# Designing an antibody against ribosomal protein S5: a review of the interface

The target is ribosomal protein S5 from Vandammella animalimorsus, a component of the small ribosomal subunit; the sequence shown may be one domain of it. The binder is an antibody Fv, with one heavy and one light variable domain.

Target sequence: MGVTTIVQCKGRSYVTNSVGGQRARSTISACMAAARLGKKLLHKDFAGVQRIFDLDLPEHATRWEILSKGGAT

Starting design: VH: QVQLVQSGAEVKKPGASVKLSCKASGYTFRYDTIHWVRQAPGQSLEWLGWINSYNGKTQYSQKFQDRVTITRDTSARTSYMELSSLRSGDTAVYFCARYSLLGNIEALDYWGKGTLVTVSS VL: DIQMTQSPDSLAVSLGERATINCKSSQSLSLGGGRNSYLAWYQQKPGQPPKVLIYWGSIRASGVPDRFSASGSGTDFTLTISSLQAADVAVYYCHQYYSPRWTFGQGTKVEIK

A model of the two together, with the target as the first chain:
Amino acid sequence: MGVTTIVQCKGRSYVTNSVGGQRARSTISACMAAARLGKKLLHKDFAGVQRIFDLDLPEHATRWEILSKGGAT
Amino acid sequence: QVQLVQSGAEVKKPGASVKLSCKASGYTFRYDTIHWVRQAPGQSLEWLGWINSYNGKTQYSQKFQDRVTITRDTSARTSYMELSSLRSGDTAVYFCARYSLLGNIEALDYWGKGTLVTVSS
Amino acid sequence: DIQMTQSPDSLAVSLGERATINCKSSQSLSLGGGRNSYLAWYQQKPGQPPKVLIYWGSIRASGVPDRFSASGSGTDFTLTISSLQAADVAVYYCHQYYSPRWTFGQGTKVEIK
């Protein structure tokens, strides 16, 4: 399983948990917050984010996989 | 630029299977999910499922999960959708569409032109 | 699965007048506290694939005219065409991507009257 993050809505912002000493936020969407974190972690190797549906998450939270260009199934 | 090129029209008998293709060109490798959506003549859009181009994971519509299989060939940049046990109600145009994983747009922003599948007894 | 219900099924509106399309989901499409929803709107003209108009509940896609706007939260959503033009004759679909299994509304046909 690749790198993952959790995004929560706090006030008017979507905020990631801390991963690798980094965190990110967006006033637009949870997806953008996760993508900004991914860019901070992976820079030119950032290849996107995909939501992981997870019923065990707290209300108001979403989980995201951060994809790298070197990753494979 | 970005294009999703779909295979040609198919005519099938009830009980047969069909496998359609959707080739991606003009954009960078493995940063999307490919969705399959069908539309019977004069009817609403119906989502069938998606495949993640990056890792091959899929999600299927509950209605179709027993009959649909979505695959991809990474080297060919092509997604395939196979629908089995065809019946007359499966006559429709089958679209593929792209959803970007890059976090800049959260929509099916590019669509193929569709493939007509006709199932006649 | 999350059911998506549009109203009306068809709508006739005079040129230059406001067209309003409603979409209702069987479950909330919003994260709690967030203003935006996992909802998109598509326009489909005869013989063409759908074209995205609105995503994330209210954000216009690139190239979509200002007369298109969308609002709503929770389970109730609205697409508005503020001044209908001939080019806007189409079927409009709402679509949820909140759950793992995506669903579309049944569509609303907009015509000039």
């Amino acid at each position: 399983m690749g790198v993952t993050t959790i995004v929560q809505c706090k006030g008017r912002s979507y905020v990631t948990n801390s991963v690798g000493g980094q965190r990110a936020r967006s006033t637009i969407s949870a997806c953008m917050a996760a993508a900004r974190l991914g860019k901070k972690l992976l820079h030119k190797d950032f290849a996107g984010v995909q939501r992981i549906f997870d019923l065990d998450l707290p209300e108001h939270a979403t989980r995201w996989e951060i994809l790298s260009k070197g990753g494979a199934t | 630029q970005v294009q999703l090129v779909q295979s040609g029209a198919e005519v099938k008998k009830p009980g047969a299977s069909v496998k359609l293709s959707c080739k991606a060109s003009g954009y960078t490798f493995r940063y999307d999910t490919i969705h399959w959506v069908r539309q019977a003549p004069g009817q609403s859009l119906e989502w069938l499922g998606w495949i993640n181009s990056y890792n091959g994971k899929t999600q299927y519509s509950q209605k179709f999960q027993d009959r649909v299989t979505i695959t991809r060939d990474t080297s060919a940049r092509t997604s395939y959708m196979e629908l089995s046990s065809l019946r007359s109600g499966d006559t429709a145009v089958y679209f593929c569409a792209r959803y970007s994983l890059l976090g800049n747009i959260e929509a099916l922003d590019y669509w193929g032109k569709g493939t007509l599948v006709t199932v006649s007894s | 699965d999350i059911q998506m219900t549009q109203s009306p099924d068809s709508l006739a509106v005079s040129l230059g007048e406001r067209a309003t399309i409603n979409c209702k989901s069987s479950q909330s499409l919003s994260l709690g506290g967030g203003r935006n929803s996992y909802l998109a709107w598509y326009q489909q003209k005869p013989g063409q694939p759908p074209k995205v108009l609105i995503y994330w509940g209210s954000i216009r896609a690139s190239g979509v005219p200002d007369r298109f706007s969308a609002s709503g939260s929770g389970t109730d959503f609205t697409l508005t065409i503020s001044s209908l033009q001939a080019a806007d004759v189409a079927v409009y679909y709402c679509h949820q991507y909140y759950s793992p299994r995506w669903t579309f509304g049944q569509g609303t046909k907009v015509e000039i009257k």

Residues are numbered sequentially along each chain as shown. Every structure and every verdict on binding here is computed; none has been measured.

## The site and the starting contacts

The binder sits over target strand residues V49, Q50 and R51, with L67, T62 and the I28–S29 loop around them. From the heavy chain, Y31 packs against A47 and K69, N52 hydrogen-bonds to Q50, and Y54 rests on L67. L101 pairs backbone to backbone with V49, and E106 hydrogen-bonds to S29 beside C31. From the light chain, L31 and G32 meet H60, W56 covers I28 and S29, Y98 reaches R51 through its backbone, and P100 lies on F53. Light R35 sits near target R12, two like charges. This design is the first baseline.

## Heavy Y31 and the light-chain glycines

Step 1 combines heavy Y31→F/heavy N104→G/light G33→S. Predicted binding after these mutations is weaker, and the baseline stays. In the baseline, Y31 packs on target A47 and K69, N104 has no lasting target contact, and G33 only grazes C9 and G11. The variant yields no reliable modelled structure, so its new contacts cannot be read. One possible reason is that glycine at 104 makes the heavy chain's third loop too flexible, but the trio hides which change matters.

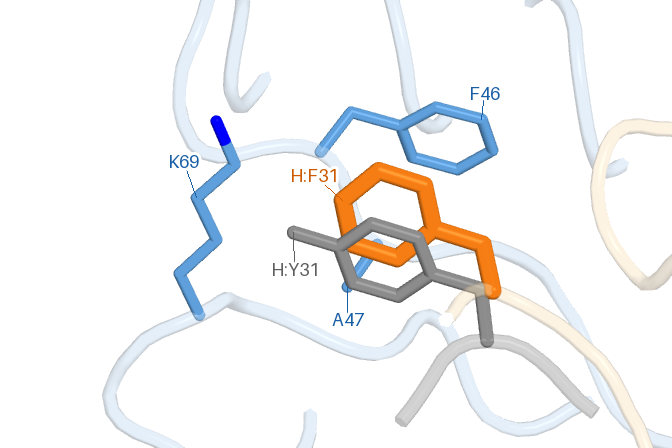
Close-up of heavy Y31→F, with the old side chain gray, the new one orange and target residues F46, A47 and K69 blue. The close-ups each come from a single predicted structure, whose polar contacts are dashed; the description keeps to bonds found in a majority of the models.

Step 2 combines heavy Y31→W/light G32→A/light I59→T. In this variant, the binder's predicted hold on the target is weaker, so none of the mutations is kept. Y31 starts from the same A47 and K69 contacts, G32 gives a backbone hydrogen bond to H60, and I59 brushes I28. Again the modelled complex is too uncertain to interpret. Alanine allows the backbone less freedom than glycine, which may disturb the contact with H60; nothing here isolates that effect.

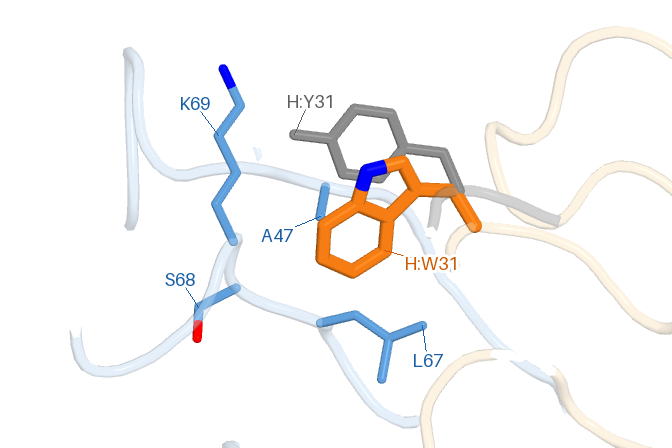
Close-up of heavy Y31→W, with target residues A47, L67, S68 and K69.

## Heavy Y54 and the light chain's first loop

Step 3 combines heavy Y54→R/heavy E106→Y/light G34→N. The mutations leave the binder a weaker binder by prediction, and the baseline is unchanged. Y54 packs on L67, E106 hydrogen-bonds to S29 and packs on C31, and G34 lightly touches C9 and Y14. No dependable pose emerges for the variant. Arginine puts a charge where an aromatic ring met greasy L67, a plausible mismatch, though the other two changes may contribute.

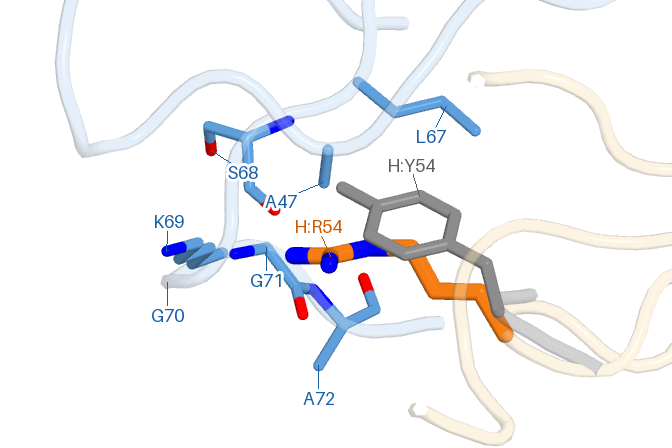
Close-up of heavy Y54→R, laid onto the earlier design's pose, with target residues A47, L67, S68, K69, G70, G71 and A72.

Step 4 makes one mutation, light N36→Q. Predicted binding after N36→Q is weaker, and N36 stays in the baseline. Asparagine here makes only slight contact with Y14 and I28. Glutamine carries the same amide on a longer side chain, but the variant's structure is not predicted with confidence, and the known contacts do not explain the loss.

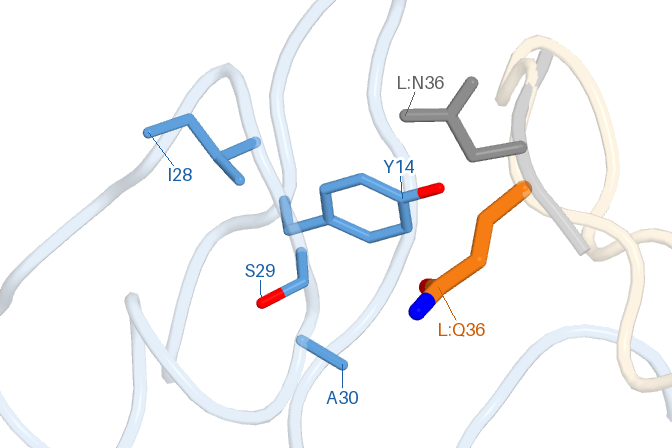
Close-up of light N36→Q, with target residues Y14, I28, S29 and A30.

## The heavy chain's reach over V49 and Q50

Step 5 combines heavy Y54→N/heavy L101→Q/heavy L102→Y. In this variant, the binder's expected hold on the target is weaker, and the baseline stands. Y54 covers L67; L101 packs on V49 and Q50 while its backbone bonds to that of V49; L102 skims A35, F46, A47 and G48. The new arrangement cannot be modelled reliably. Glutamine's polar amide probably suits the V49 surface less than leucine does, but three positions change at once.

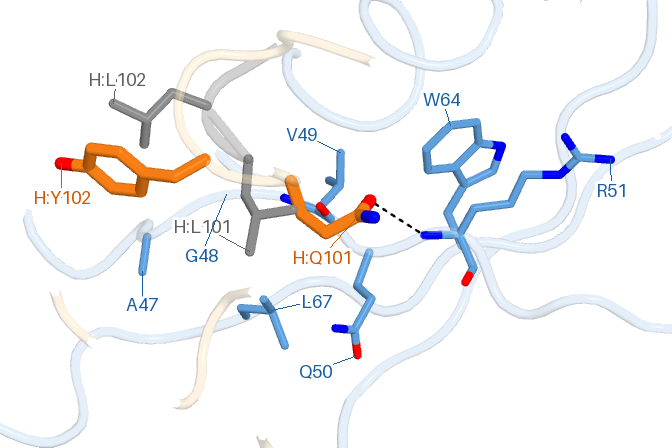
Close-up of heavy L101→Q/heavy L102→Y, with target residues A47, G48, V49, Q50, R51, W64 and L67.

Step 6 combines heavy N52→V/heavy Y54→W/light P100→T. The mutations leave the binder a weaker binder, according to the model, and are dropped. N52 hydrogen-bonds to Q50, Y54 packs on L67, and P100 packs on F53. The variant has no trustworthy pose. Valine's side chain cannot hydrogen-bond to Q50 as asparagine's can, which may account for part of the loss.

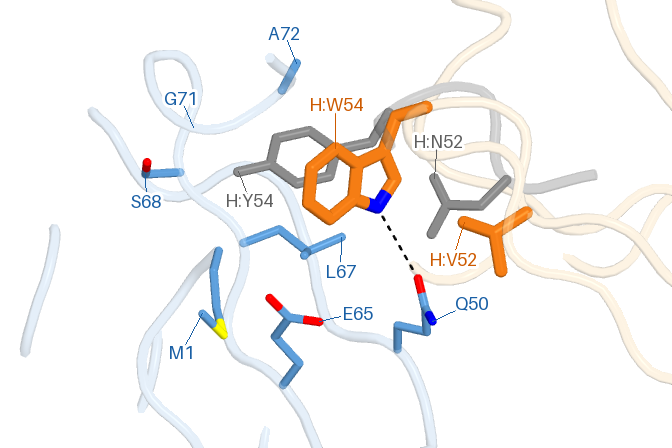
Close-up of heavy Y54→W/heavy N52→V, with target residues M1, Q50, E65, L67, S68, G71 and A72.

## Facing R51, Y14 and the I28–A30 stretch

Step 7 makes one mutation, light Y98→N. Predicted binding after Y98→N is much stronger, and N98 enters the baseline. Tyrosine meets target R51 only through a backbone hydrogen bond; asparagine bonds to R51 with its side chain instead. The gain comes even though heavy E106 loses its hydrogen bond to S29 and light W56 loses its bond to the backbone of I28. A small, polar amide probably suits the charged arginine better than a bulky ring.

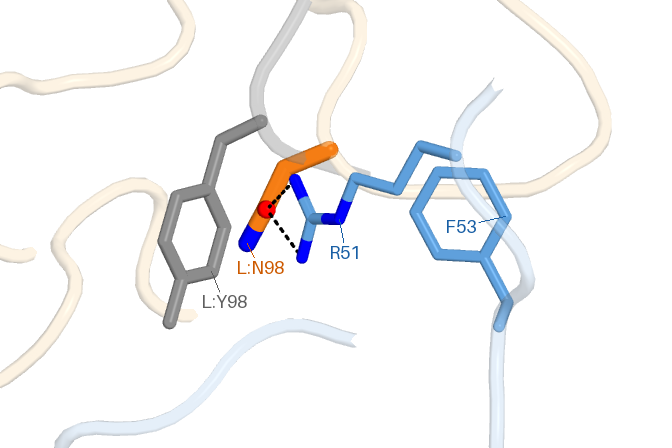
Close-up of light Y98→N, with target residues R51 and F53.

Step 8 combines light N36→Q/light S58→Y/light S99→F. In this variant, the binder's predicted hold on the target is stronger, and all three mutations join the baseline. N36 now bonds to Y14 through both backbone and side chain. Q36 keeps the backbone bond, packs on Y14 and S29, and hydrogen-bonds to the backbone of A30. S58 has no lasting contact, whereas Y58 bonds to the backbone of I28. Residue 99 merely grazes F53 either way. Elsewhere, heavy R30 bonds to the backbone of K69, and light L31 packs on Y14 and bonds to it through its backbone. The longer glutamine may help by reaching A30, but N36→Q alone lost in the earlier background, and the shares of the three are unresolved.

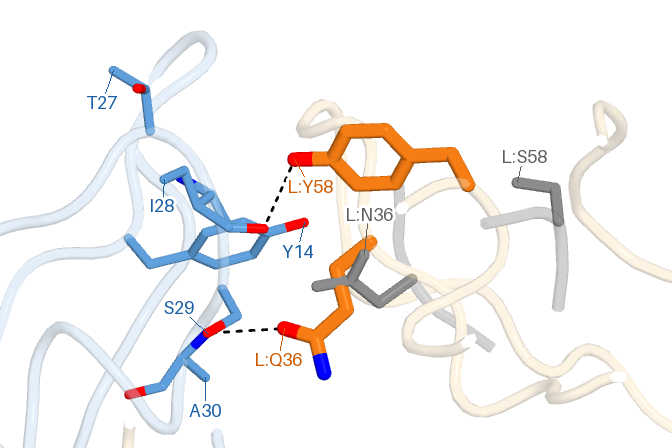
Close-up of light N36→Q/light S58→Y, with target residues Y14, T27, I28, S29 and A30.

## Heavy E106 and light Y38 near the helix

Step 9 makes one mutation, heavy E106→Y. It leaves the binder a much weaker binder by prediction, so E106 remains. In this baseline the glutamate packs on C31. The tyrosine variant has no well-defined modelled pose, so its contacts are unknown. A large aromatic ring may be too bulky for this spot.

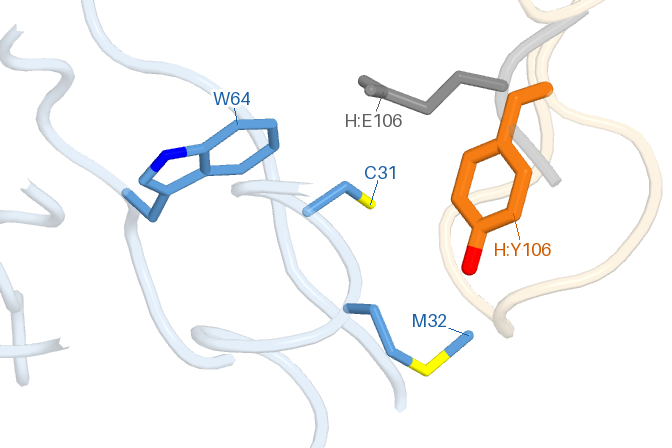
Close-up of heavy E106→Y, with target residues C31, M32 and W64.

Step 10 combines heavy F29→S/light Y38→W/light F99→S. Predicted binding after these mutations is stronger, and all three are carried forward; S99 is the residue the starting design had. Position 29 touches nothing steadily before or after, and position 99 still just brushes F53. Y38 packs on R51 alone, while W38 covers A30, R51, T62 and W64. Some contacts disappear: R30 to K69, L101's packing on V49, and L31's backbone bond to Y14. Tryptophan's larger aromatic surface is the likeliest source of the gain, though it is not tested alone.

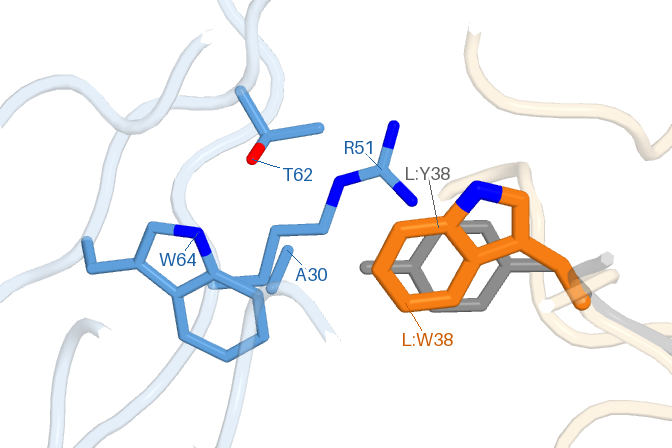
Close-up of light Y38→W, with target residues A30, R51, T62 and W64.

## Charge, size and polarity around the core

Step 11 combines heavy Y31→R/heavy E106→G/light S99→Y. In this variant, the binder's predicted hold on the target is weaker, and the baseline is kept. R31 still packs on A47 but no longer on K69, and G106 loses the contact with C31. Y99 gains packing on R51, I52 and F53, L31 regains its backbone bond to Y14, and W56 reaches C31. These additions do not rescue the design. Arginine near K69 brings two positive charges together, which may contribute.

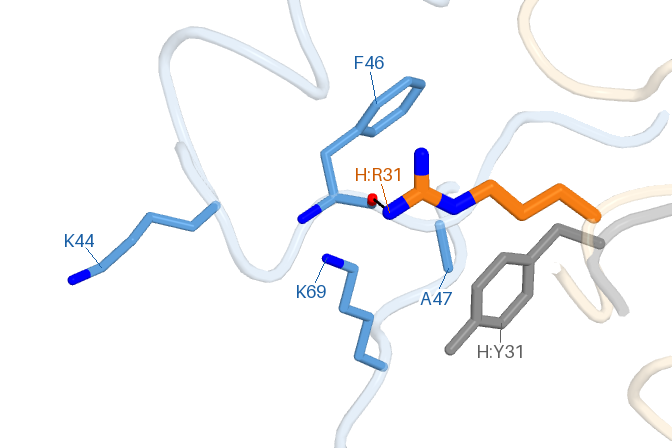
Close-up of heavy Y31→R, with target residues K44, F46, A47 and K69.

Step 12 combines heavy N52→K/heavy L101→F/light Q36→L. The mutations leave the binder a much weaker binder, the model predicts, and none is retained. N52 bonds to Q50, L101 holds V49 through the backbone and packs on Q50, and Q36 bonds to the backbone of A30 and packs on Y14 and S29. The variant's structure is unreliable. Leucine's side chain cannot replace the hydrogen bond to A30, one likely cost among three changes.

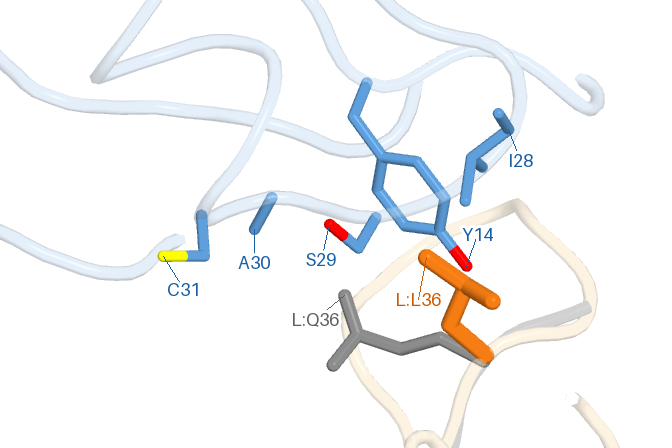
Close-up of light Q36→L, laid onto the earlier design's pose, with target residues Y14, I28, S29, A30 and C31.

Step 13 makes one mutation, light P100→V. Predicted binding after P100→V is much weaker, and proline stays. Valine still packs on F53, yet the whole pose shifts: heavy Y31 leaves K69, Y54 loses its side-chain bond to the backbone of S68, and L101 loses its backbone pairing with V49. Proline is more rigid than valine, so it may help hold the loop in shape.

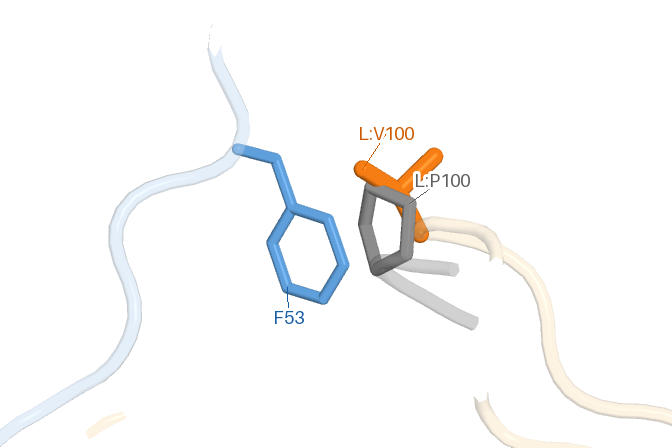
Close-up of light P100→V, with target residue F53.

Step 14 makes one mutation, light N98→L. In this variant, the binder's predicted hold on the target is weaker, and N98 stays. Leucine reaches R51 only through its backbone. Heavy Y31 gains a backbone bond to Q50 and packing on L67, and E106 moves onto W64, but the contacts with K69, the S68 backbone and the V49 backbone are lost. Leucine's side chain cannot hydrogen-bond to R51, which probably costs binding.

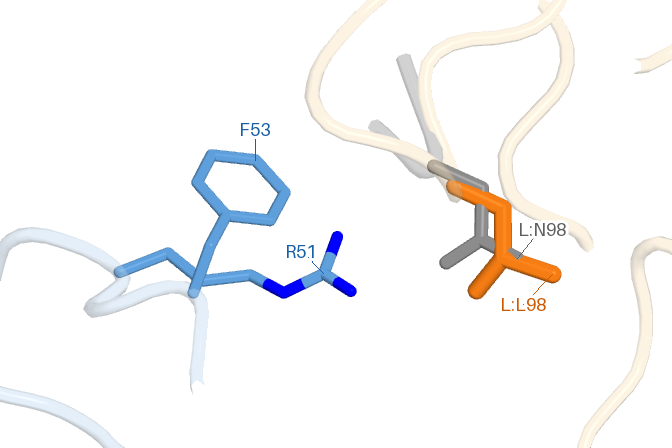
Close-up of light N98→L, with target residues R51 and F53.

## The heavy-chain core revisited

Step 15 combines heavy Y54→W/heavy L101→F/light R35→Y. The mutations leave the binder a much weaker binder by prediction, and the baseline holds. Y54 packs on L67 and bonds to the backbone of S68, L101 pairs with V49 and packs on Q50, and R35 makes a backbone bond to Y14. No clear pose is predicted for the variant. The larger rings at 54 and 101 may fit poorly, but R35 changes too.

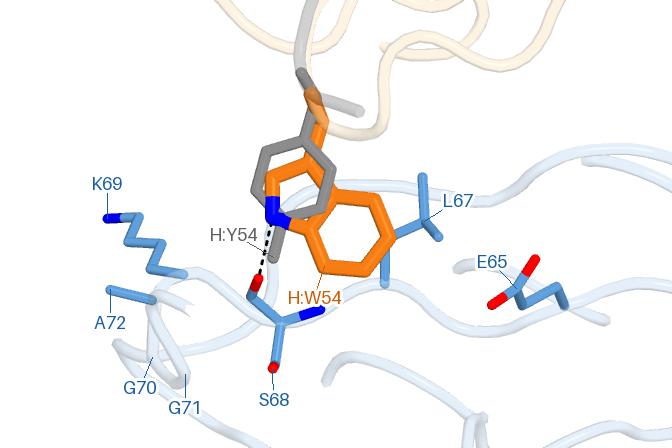
Close-up of heavy Y54→W, with target residues E65, L67, S68, K69, G70, G71 and A72.

Step 16 combines heavy N52→D/heavy L102→Y/light Y58→K. Predicted binding after these mutations is much weaker, and all three are set aside. N52 bonds to Q50, L102 skims A35, F46, A47 and G48, and Y58 bonds to the backbone of I28. The modelled variant is again too uncertain to read. Tyrosine at 102 may be too large beside small A47 and G48, though no single mutation can be blamed.

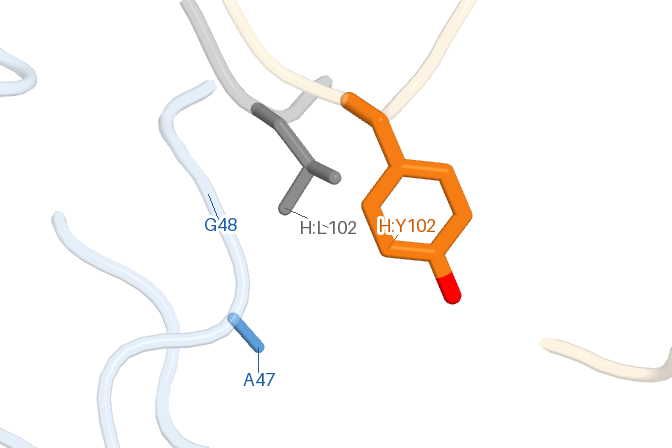
Close-up of heavy L102→Y, with target residues A47 and G48.

Step 17 combines heavy L101→V/heavy E106→I/light N98→K. In this variant, the binder's predicted hold on the target is much weaker, and the baseline remains. V101 only skims A47, G48 and V49, losing the backbone bond and the packing on Q50. I106 swaps C31 for W64, and K98 reaches R51 only by its backbone. The pose shifts, and contacts from Y54 to S68 and from W56 to M32 go. Lysine facing R51 sets like charges together, a probable part of the loss.

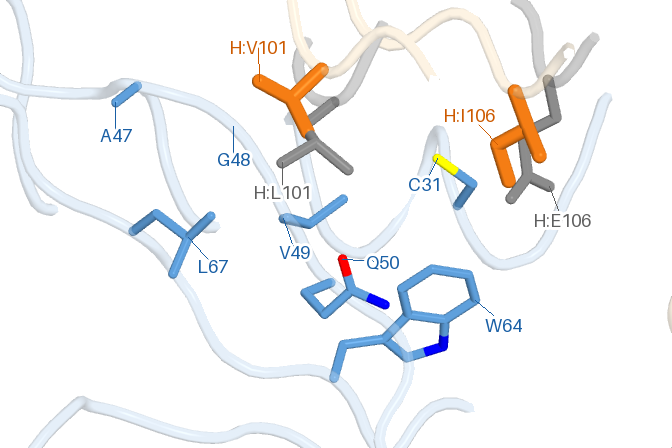
Close-up of heavy L101→V/heavy E106→I, with target residues C31, A47, G48, V49, Q50, W64 and L67.

Step 18 makes one mutation, heavy Y31→A. It leaves the binder an about equally good binder by prediction, so the baseline keeps Y31. Alanine grazes A47 and gives up K69, while Y54 gains packing on G71. The tyrosine's contacts probably contribute little overall.

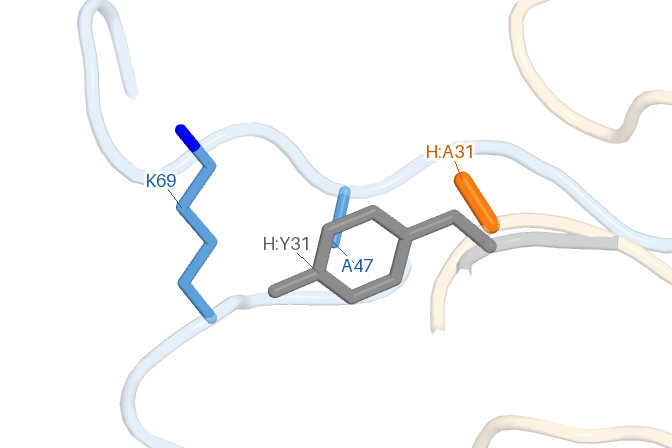
Close-up of heavy Y31→A, with target residues A47 and K69.

## The resulting design

The best design is the baseline set at step 10. It differs from the start by heavy F29→S/light N36→Q/light Y38→W/light S58→Y/light Y98→N, and is predicted to bind far more strongly.

Final design: VH: QVQLVQSGAEVKKPGASVKLSCKASGYTSRYDTIHWVRQAPGQSLEWLGWINSYNGKTQYSQKFQDRVTITRDTSARTSYMELSSLRSGDTAVYFCARYSLLGNIEALDYWGKGTLVTVSS VL: DIQMTQSPDSLAVSLGERATINCKSSQSLSLGGGRQSWLAWYQQKPGQPPKVLIYWGYIRASGVPDRFSASGSGTDFTLTISSLQAADVAVYYCHQYNSPRWTFGQGTKVEIK

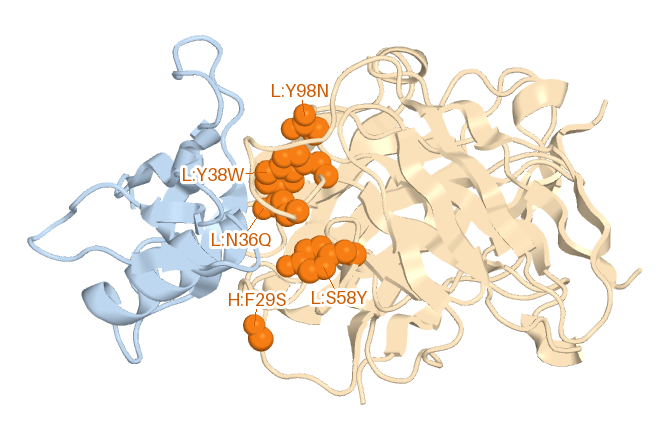
The whole final complex, with the target pale blue, the binder pale orange and the side chains that differ from the start as orange spheres.

## What this target wants from a binder

The predictions favor a small, polar side chain at light 98, facing R51. Asparagine beats tyrosine and leucine in single changes, and lysine appears only in a losing trio. They also favor proline at light 100: valine alone is costly, and threonine loses in company. At heavy 106, glutamate is preferred over tyrosine, while glycine and isoleucine lose only alongside other changes.

Around the helix and its loop, the favored light chain has a hydrogen-bonding glutamine at 36, a broad aromatic at 38 and a tyrosine at 58. These arrived in groups, and glutamine at 36 fails alone in the starting background, so its value may depend on its neighbors.

Along the strands, the predictions favor keeping heavy N52 for Q50, Y54 for L67 and S68, and leucines at 101 and 102. Every replacement tried there loses, but always in combination, so the individual costs are unknown. The same doubt covers light G32, G33 and G34.

Heavy 31 tolerates alanine, which makes it a candidate for further change, although phenylalanine, tryptophan and arginine all sit in losing combinations. What to avoid, on this evidence, is added positive charge near R51 or K69, bulk at heavy 106, and the loss of proline at light 100.